The starting design is a nanobody against a NUDIX hydrolase from Actinomycetota. All structures and outcomes here come from computational prediction, not from measurement.

Target: MTYTPPTWPVSVKGVALDRHGRVLLLKNERDEWELPGGRLEPEDPRPEHTVERELHEESGWRVKAGPLLDTWIYQPLPQTRPERRVVIITYGCTVLTPEAEPVVSHEHQQIGLFTAAEVPALTMPDGYKQSIAAWYGRM

Starting design: QVQLVESGGGLVQPRGSLRLSCAASGFLRKIKEISWYRQAPGKEREMVSTIRFRTGTTNYSDSVKGRFTISRDNAKNTVYLHMNSLKPEDTAVYYCNADGEFSEPWGQGTQVTVSS

Backbone model:
């Protein structure tokens, strides 16, 4: 019997800024802010496709994925939920529709636009904050 | 958060049929896949069938292939398991499970009993 490697879910996230330099974030069901994006699907030819698709679905923004910013492993909280470790792959994104306001795609989904100065104080996992800072640092 | 509620279980004769329902609510945009699992007394929980929420692609365990069909109604956010040609060995608690981006919520289960 040969080794069967473990499988890992992969989520691809994007740092996208509006024309005023504010980052687009979504509030999840745990009242935490998170970067937009989603699961890498078997049909995705590249991770860039994943984040471009997901940002459009979640916000109506059309974006182009640029450089890979970082990777990290997310573990959801609180502890009473089934634990799932997810590899997060994060891209810096350029918004192709800079005049468009983001549009809530689901009635329970909250969207926020935050300045770089506001991000450190947000209730949000540090991995996302580091990715956001990395994108701002390249500008 | 995602909530899953199963229904449609019951007592059925061998070679009979049942339809189970899994109604999903909450943050459904993050759900990639809904699956049926089952657990017979003294056994480990096993996968029965899966459906990809966005594409409708289906998969089945060998023990149910040809007899069970998974389907969904996007308007009702409900996934069905159509069980035909039921056998006593199909007796179990049936659970639905959602594969979300960061979590795998479970329903509380519905009992299916196939009389011997």
């Amino acid at each position: 019997m040969t080794y069967t490697p473990p499988t890992w879910p992969v989520s691809v996230k994007g740092v996208a800024l509006d024309r005023h330099g504010r980052v687009l974030l979504l509030k999840n069901e745990r009242d935490e802010w998170e970067l937009p994006g989603g699961r890498l699907e078997p049909e995705d030819p590249r991770p860039e496709h994943t984040v471009e698709r997901e940002l459009h679905e979640e916000s109506g923004w059309r974006v182009k994925a640029g450089p890979l910013l970082d990777t990290w492993i997310y573990q959801p909280l609180p502890q009473t939920r089934p634990e799932r470790r997810v590899v997060i792959i994060t891209y810096g994104c350029t918004v192709l529709t800079p005049e468009a306001e983001p549009v809530v795609s689901h009635e329970h989904q909250q969207i926020g636009l935050f300045t770089a100065a506001e991000v450190p104080a947000l209730t949000m996992p540090d991995g996302y904050k580091q990715s956001i800072a990395a994108w701002y640092g390249r500008m | 958060q995602v909530q899953l509620v199963e229904s449609g279980g019951g007592l059925v004769q061998p070679r009979g049929s049942l339809r189970l329902s899994c109604a999903a609510s909450g943050f459904l945009r993050k759900i990639k896949e809904i699956s049926w699992y089952r657990q017979a007394p003294g056994k480990e929980r096993e996968m029965v069938s899966t459906i990809r929420f966005r594409t409708g692609t289906t998969n089945y365990s060998d023990s149910v292939k040809g007899r069970f069909t998974i389907s969904r109604d996007n308007a009702k956010n409900t996934v069905y398991l159509h069980m035909n040609s039921l056998k006593p060995e199909d007796t179990a608690v049936y659970y639905c499970n959602a594969d979300g981006e960061f979590s795998e919520p479970w329903g509380q289960g519905t009992q299916v009993t196939v009389s011997s």

Residues are numbered sequentially along each chain, without an antibody numbering scheme. The binder's CDR1 and CDR2 present Lys30, Lys32, Arg52 and Arg54 to the target's acidic Glu41, Glu43, Glu54 and Glu58. In CDR3, Asp99 pairs with target Arg39 and Arg84, Glu101 reaches target Ser11 and Lys13, and Phe102 rests against target Tyr74, Pro76, Val86 and Ile88. Each step tries one or more replacements on the running best.

## Step 1: K32N/R52S

K32N/R52S appears highly detrimental to predicted binding. Binder Lys32 forms salt bridges with target Glu41 and Glu54, and Arg52 with target Glu41 and Glu43. Neutral side chains cannot keep these pairings, but the variant has no reliable pose, and neither replacement can be blamed alone.

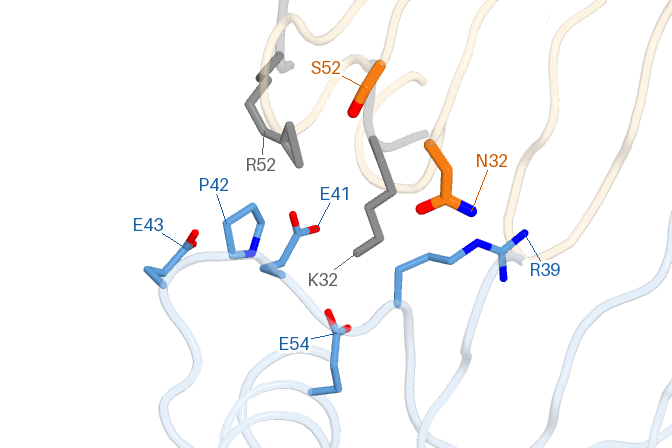
K32N/R52S with target Arg39, Glu41, Glu43 and Glu54; close-ups show old side chains in gray, new ones in orange and target residues in blue. Each close-up shows one of several predicted models, with close polar atoms joined by dashes; the text counts only contacts that most of the models share.

## Step 2: S103R

Following S103R, the binder is predicted to bind more weakly. Its Ser103 only grazes target Arg84. The model cannot place the variant with confidence, but an arginine here would plausibly be repelled by target Arg81 and Arg84.

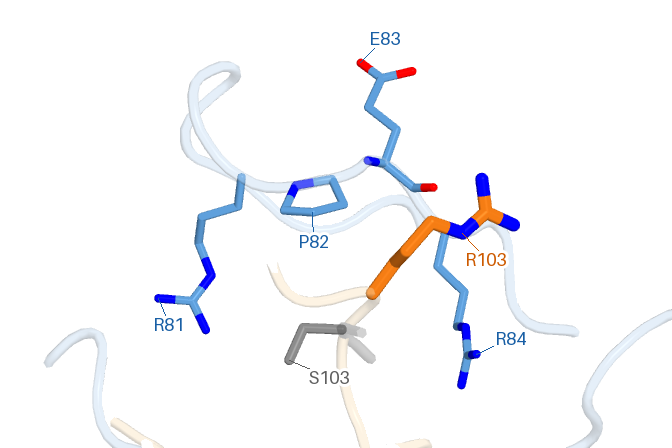
S103R laid onto the earlier pose, with target Arg81 and Arg84.

## Step 3: E101D

In a word, the prediction for E101D is worse. Binder Glu101 hydrogen-bonds to target Ser11 and pairs with target Lys13. Aspartate keeps the charge but is one carbon shorter, so reach may matter, though no dependable pose confirms this.

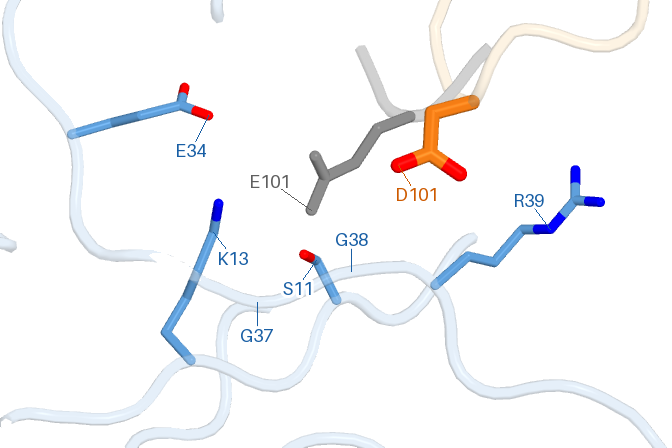
E101D with target Ser11, Lys13 and Glu34.

## Step 4: R29P/D99E/F102N

The computed call on R29P/D99E/F102N is much worse, with the pose unresolved. The replacements stiffen CDR1 where Arg29 touches target His106, lengthen the acid paired with target Arg39 and Arg84, and put a polar amide against the hydrophobic patch around target Tyr74. Any of these could contribute.

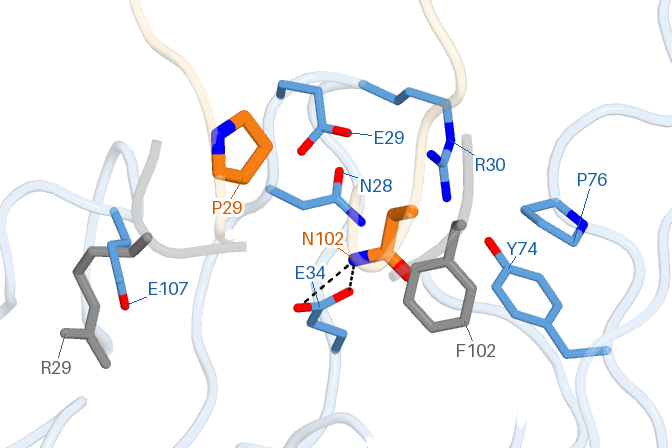
F102N and R29P with target Glu29, Glu34, Tyr74 and Pro76.

## Step 5: R29E/F102S

By the model's account, R29E/F102S severely compromises binding, and no trustworthy pose emerges. Serine is too small to cover target Tyr74, Pro76, Val86 and Ile88 as the phenylalanine ring does. That is a likely cost, but the charge reversal at binder position 29 cannot be separated from it.

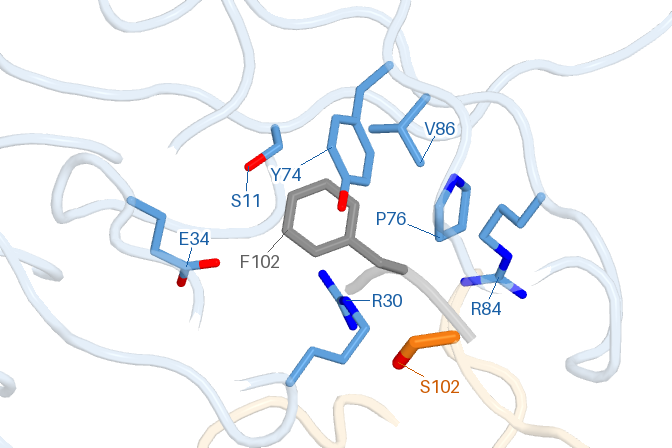
F102S laid onto the earlier pose, with target Tyr74, Pro76 and Val86.

## Step 6: R29T/K30R

One would expect the R29T/K30R variant to bind more weakly than the running best. Binder Lys30 pairs with target Glu58 and hydrogen-bonds to the backbone of target Gly37. Arginine's broader tip may fit poorly there, or threonine may miss Arg29's contact with target His106; the pose is too uncertain to tell.

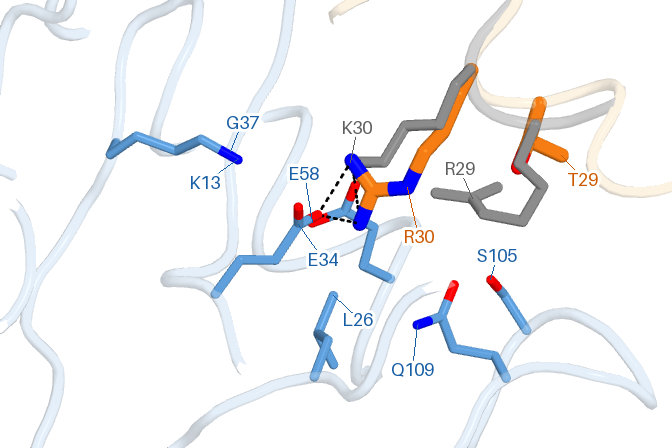
K30R and R29T with target Lys13, Gly37 and Glu58.

## Step 7: L28T/S103D/E104D

L28T/S103D/E104D appears beneficial to predicted binding and becomes the running best. Binder Asp103 gains a salt bridge with target Arg81 and contact with target Leu77. Asp104 pairs with target Arg81 and Arg84, where Glu104 merely lay against Arg84. Position 28 has no steady contact before or after.

Matching acids to this basic loop is a plausible explanation, consistent with step 2, although no replacement is tested alone. Meanwhile, binder Lys32 now lies near the like-charged target Arg53.

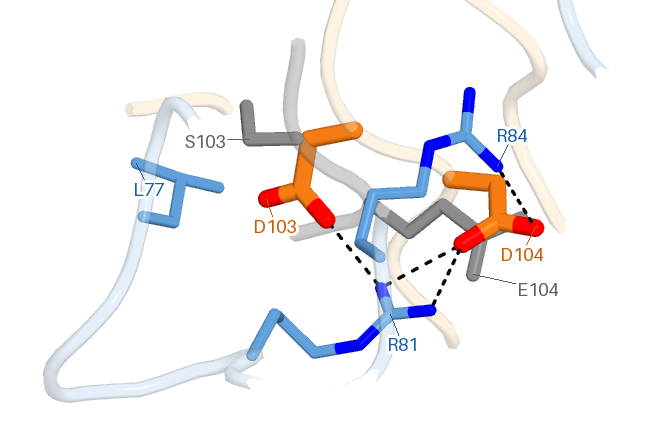
S103D and E104D with target Leu77, Arg81 and Arg84.

## Step 8: T55R/G100W/D104Q

Following T55R/G100W/D104Q, modelled binding is weaker and the pose is in doubt. Glutamine removes the charge that binder Asp104 offers target Arg81 and Arg84. Tryptophan adds bulk where the backbone of Gly100 bonds to target Arg39. Arginine at position 55 might suit the neighbouring target Glu43, but any benefit is hidden in the combination.

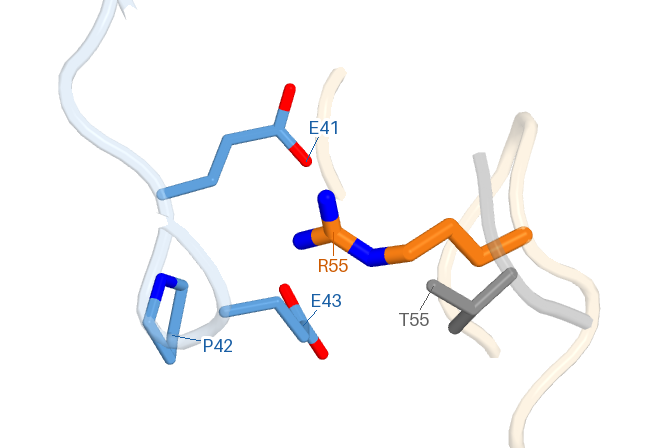
T55R laid onto the earlier pose, with target Glu41, Pro42 and Glu43.

## Step 9: K32V

Summed up briefly, K32V is predicted to be much better, and it is carried forward. Valine keeps the contact with target Arg39, gives up the salt bridges with target Glu41 and Glu54, and ends the close approach to target Arg53.

The surrounding contacts also rearrange. Binder Lys30 leaves target Gly37 and Glu58, and in this design pairs with target Glu54 and Glu57. Binder Val2 and Thr28 gain contacts with target Glu29. A compact, uncharged residue between basic neighbours may let CDR1 settle better, which would outweigh the lost salt bridges.

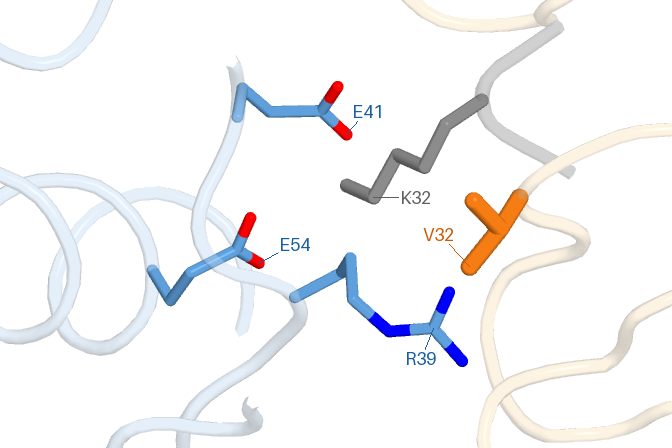
K32V with target Arg39, Glu41 and Glu54.

## Step 10: R29F

For R29F, the computed call is no real difference, so the running best stays. In that design, binder Arg29 pairs with target Glu34 and Glu58 and bonds to the backbone of target Gly37. Phenylalanine instead lies against target His106 and Gln109, while binder Lys30 returns to Gly37 and Glu58. One basic side chain seems to cover for the other, which may explain the even result.

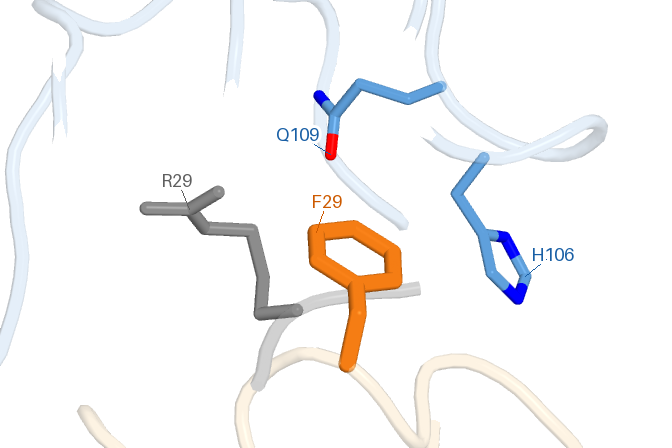
R29F, with the old binder laid onto the new pose, beside target His106 and Gln109.

## Step 11: G26A/R54S

According to the model, G26A/R54S greatly compromises binding and leaves no credible pose. Binder Arg54 now lies along target Glu41 and Arg53 and pairs with target Glu54 and Glu57, a span that serine cannot cover. Gly26 only brushes target Glu29, though alanine could also restrict the loop's backbone.

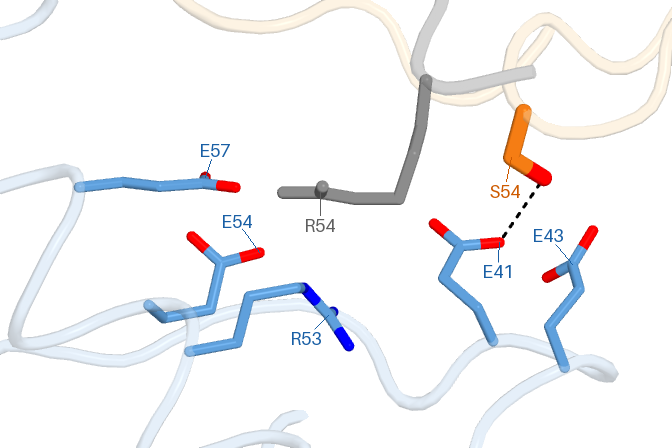
R54S with target Glu41, Arg53, Glu54 and Glu57.

## Step 12: D99G

One would expect D99G to bind far more weakly than the running best. Binder Asp99 forms salt bridges with target Arg39 and Arg84, whereas glycine makes no lasting contact. The backbone bond from binder Glu101 to target Arg84 goes too, suggesting that the aspartate also helps position CDR3.

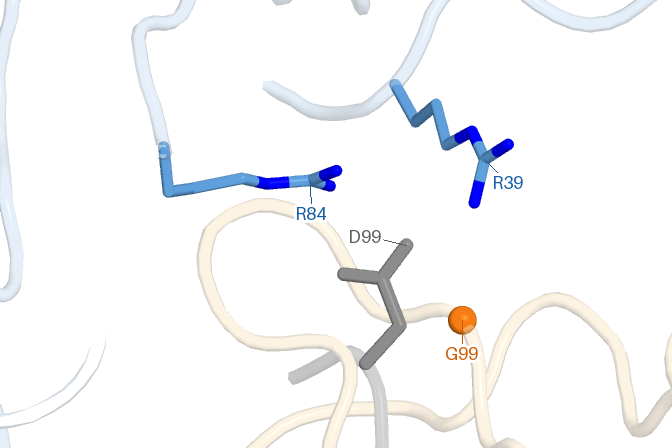
D99G with target Arg39 and Arg84.

## Step 13: D99K/E101R

D99K/E101R appears strongly detrimental to modelled binding. Binder Lys99 still touches target Arg39 but cannot pair with it or Arg84. Arg101 finds target Glu34 and Glu58, yet loses the hydrogen bond to target Ser11 and puts a positive charge beside target Lys13. The new salt bridges apparently do not make up for the combined losses.

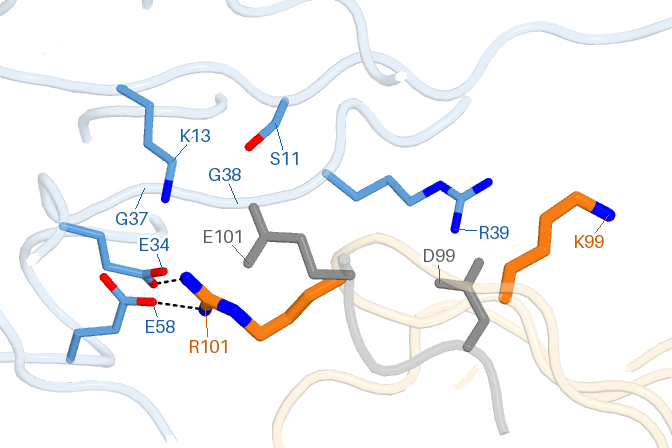
E101R and D99K with target Ser11, Lys13, Glu34, Arg39 and Glu58.

## Step 14: R54K

Following R54K, the binder is expected to bind much more weakly. Lysine remains close to target Arg53 but loses the salt bridges with target Glu54 and Glu57 and the packing along target Glu41 and Arg53. Positive charge alone seems insufficient: arginine's longer reach and flat guanidinium group probably let it span this helix surface.

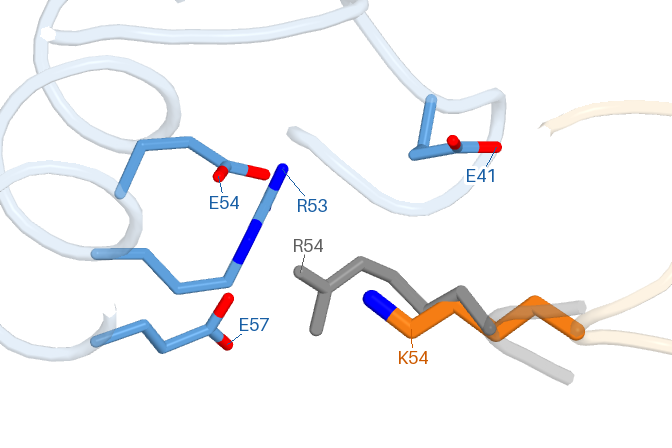
R54K with target Glu41, Arg53, Glu54 and Glu57.

## Step 15: T28Y/R54Q

Put shortly, the forecast for T28Y/R54Q is far worse, with no settled pose. Glutamine lacks the charge for target Glu54 and Glu57, and step 14 shows that losing Arg54 can be costly by itself. Tyrosine might crowd binder Thr28's place against target Glu29 and His108, but its own effect is unknown.

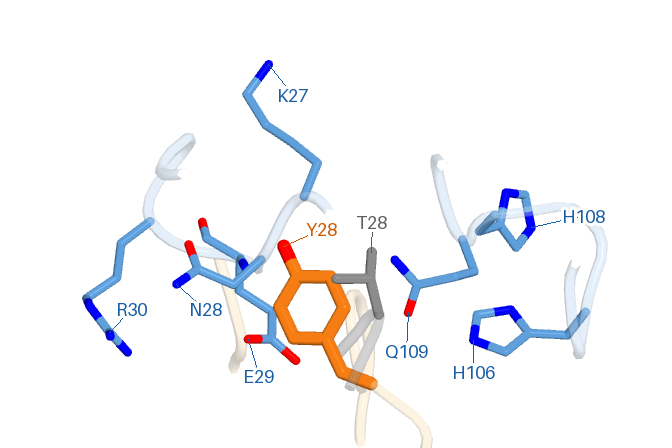
T28Y laid onto the earlier pose, with target Glu29, His106 and His108.

## Step 16: K30H/R54E

The computed call on K30H/R54E is much worse. Binder Lys30 and Arg54 both pair with target Glu54 and Glu57. Afterwards, His30 only skims target Glu107, and the binder's new glutamate has no stable partner. Removing positive charge and offering an acid to an acidic patch probably drives this part of the binder away.

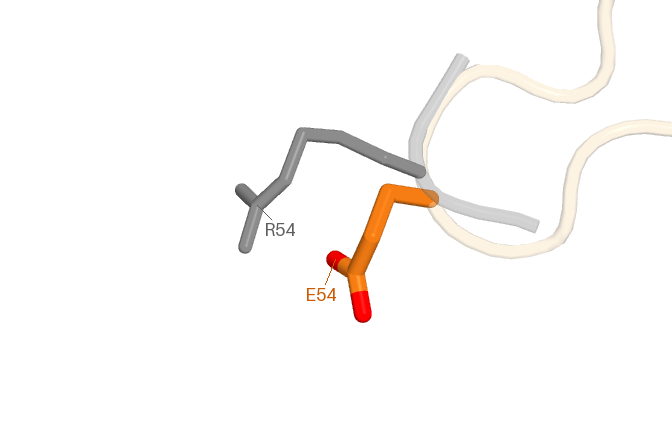
R54E, with the old binder laid onto the new pose and no target residue near enough to draw.

## Step 17: D99V

The model indicates that D99V sharply compromises binding. Valine makes only glancing contact with target Arg39, and the salt bridges to it and target Arg84 disappear. Since valine is close to aspartate in size and glycine also fares badly, the missing carboxylate is the likely cause.

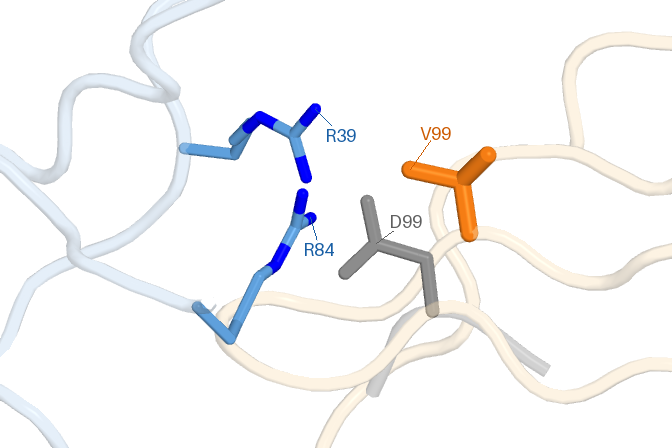
D99V with target Arg39 and Arg84.

## Step 18: R29H/I34M

One would expect R29H/I34M to bind more tightly than the running best, which it replaces. Binder His29 hydrogen-bonds to target Glu29 and Glu34, giving up arginine's salt bridges but also its approach to the like-charged target Lys13. Binder Thr28 adds a hydrogen bond to target Glu29, while Glu101 loses its pairing with target Lys13.

Histidine may suit this spot of mixed charge. Position 34 of the binder has no steady target contact as either residue, but methionine could act indirectly, so the credit cannot be divided.

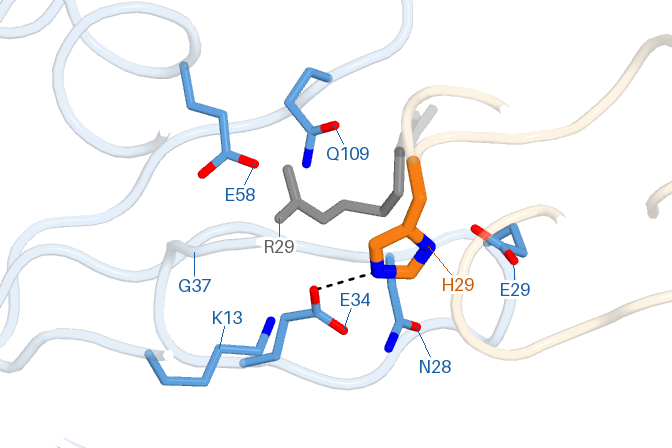
R29H with target Lys13, Glu29, Glu34 and Glu58.

## The resulting design

The best design overall carries L28T/R29H/K32V/I34M/S103D/E104D. It has a confidently modelled interface and is predicted to bind far better than the start.

Final design: QVQLVESGGGLVQPRGSLRLSCAASGFTHKIVEMSWYRQAPGKEREMVSTIRFRTGTTNYSDSVKGRFTISRDNAKNTVYLHMNSLKPEDTAVYYCNADGEFDDPWGQGTQVTVSS

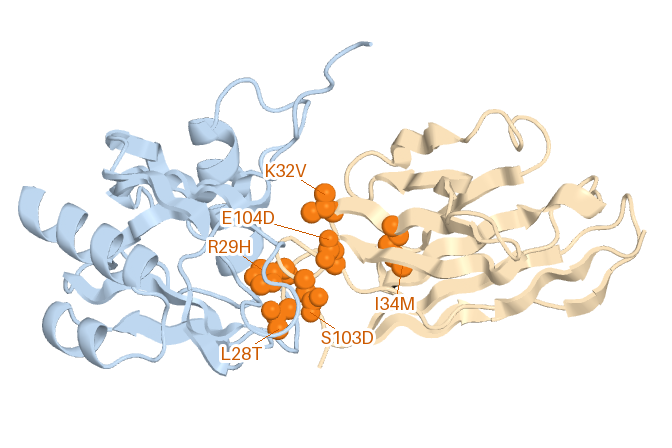
The final complex, with the target in pale blue, the binder in pale orange and side chains that differ from the start as orange spheres.

## What this target wants

The predictions favor an acidic CDR3 facing the target's arginines. The clearest case is binder Asp99, paired with target Arg39 and Arg84. Asp104 pairs with target Arg81 and Arg84, and Asp103, introduced alongside it, ends up against target Leu77. Position 101 does better with glutamate than aspartate near target Ser11. Phe102 covers target Tyr74, Pro76, Val86 and Ile88, though it is only ever replaced together with other residues.

Toward the target's glutamates, the predictions favor basic residues, above all binder Arg54 at target Glu54 and Glu57. Lys30 shares that patch and Arg52 meets target Glu41 and Glu43, but neither is tested alone. Position 32 does much better with a small, uncharged valine against target Arg39 than with lysine. Thr28 and His29 supply hydrogen bonds around target Glu29 and Glu34, although position 29 also tolerates phenylalanine.

The predictions argue against removing the acid at binder position 99, placing arginine at 103, or assuming that a like-charged replacement is safe at 54 or 101. A salt bridge is not always worth keeping when it brings a like charge close to a neighbouring target residue.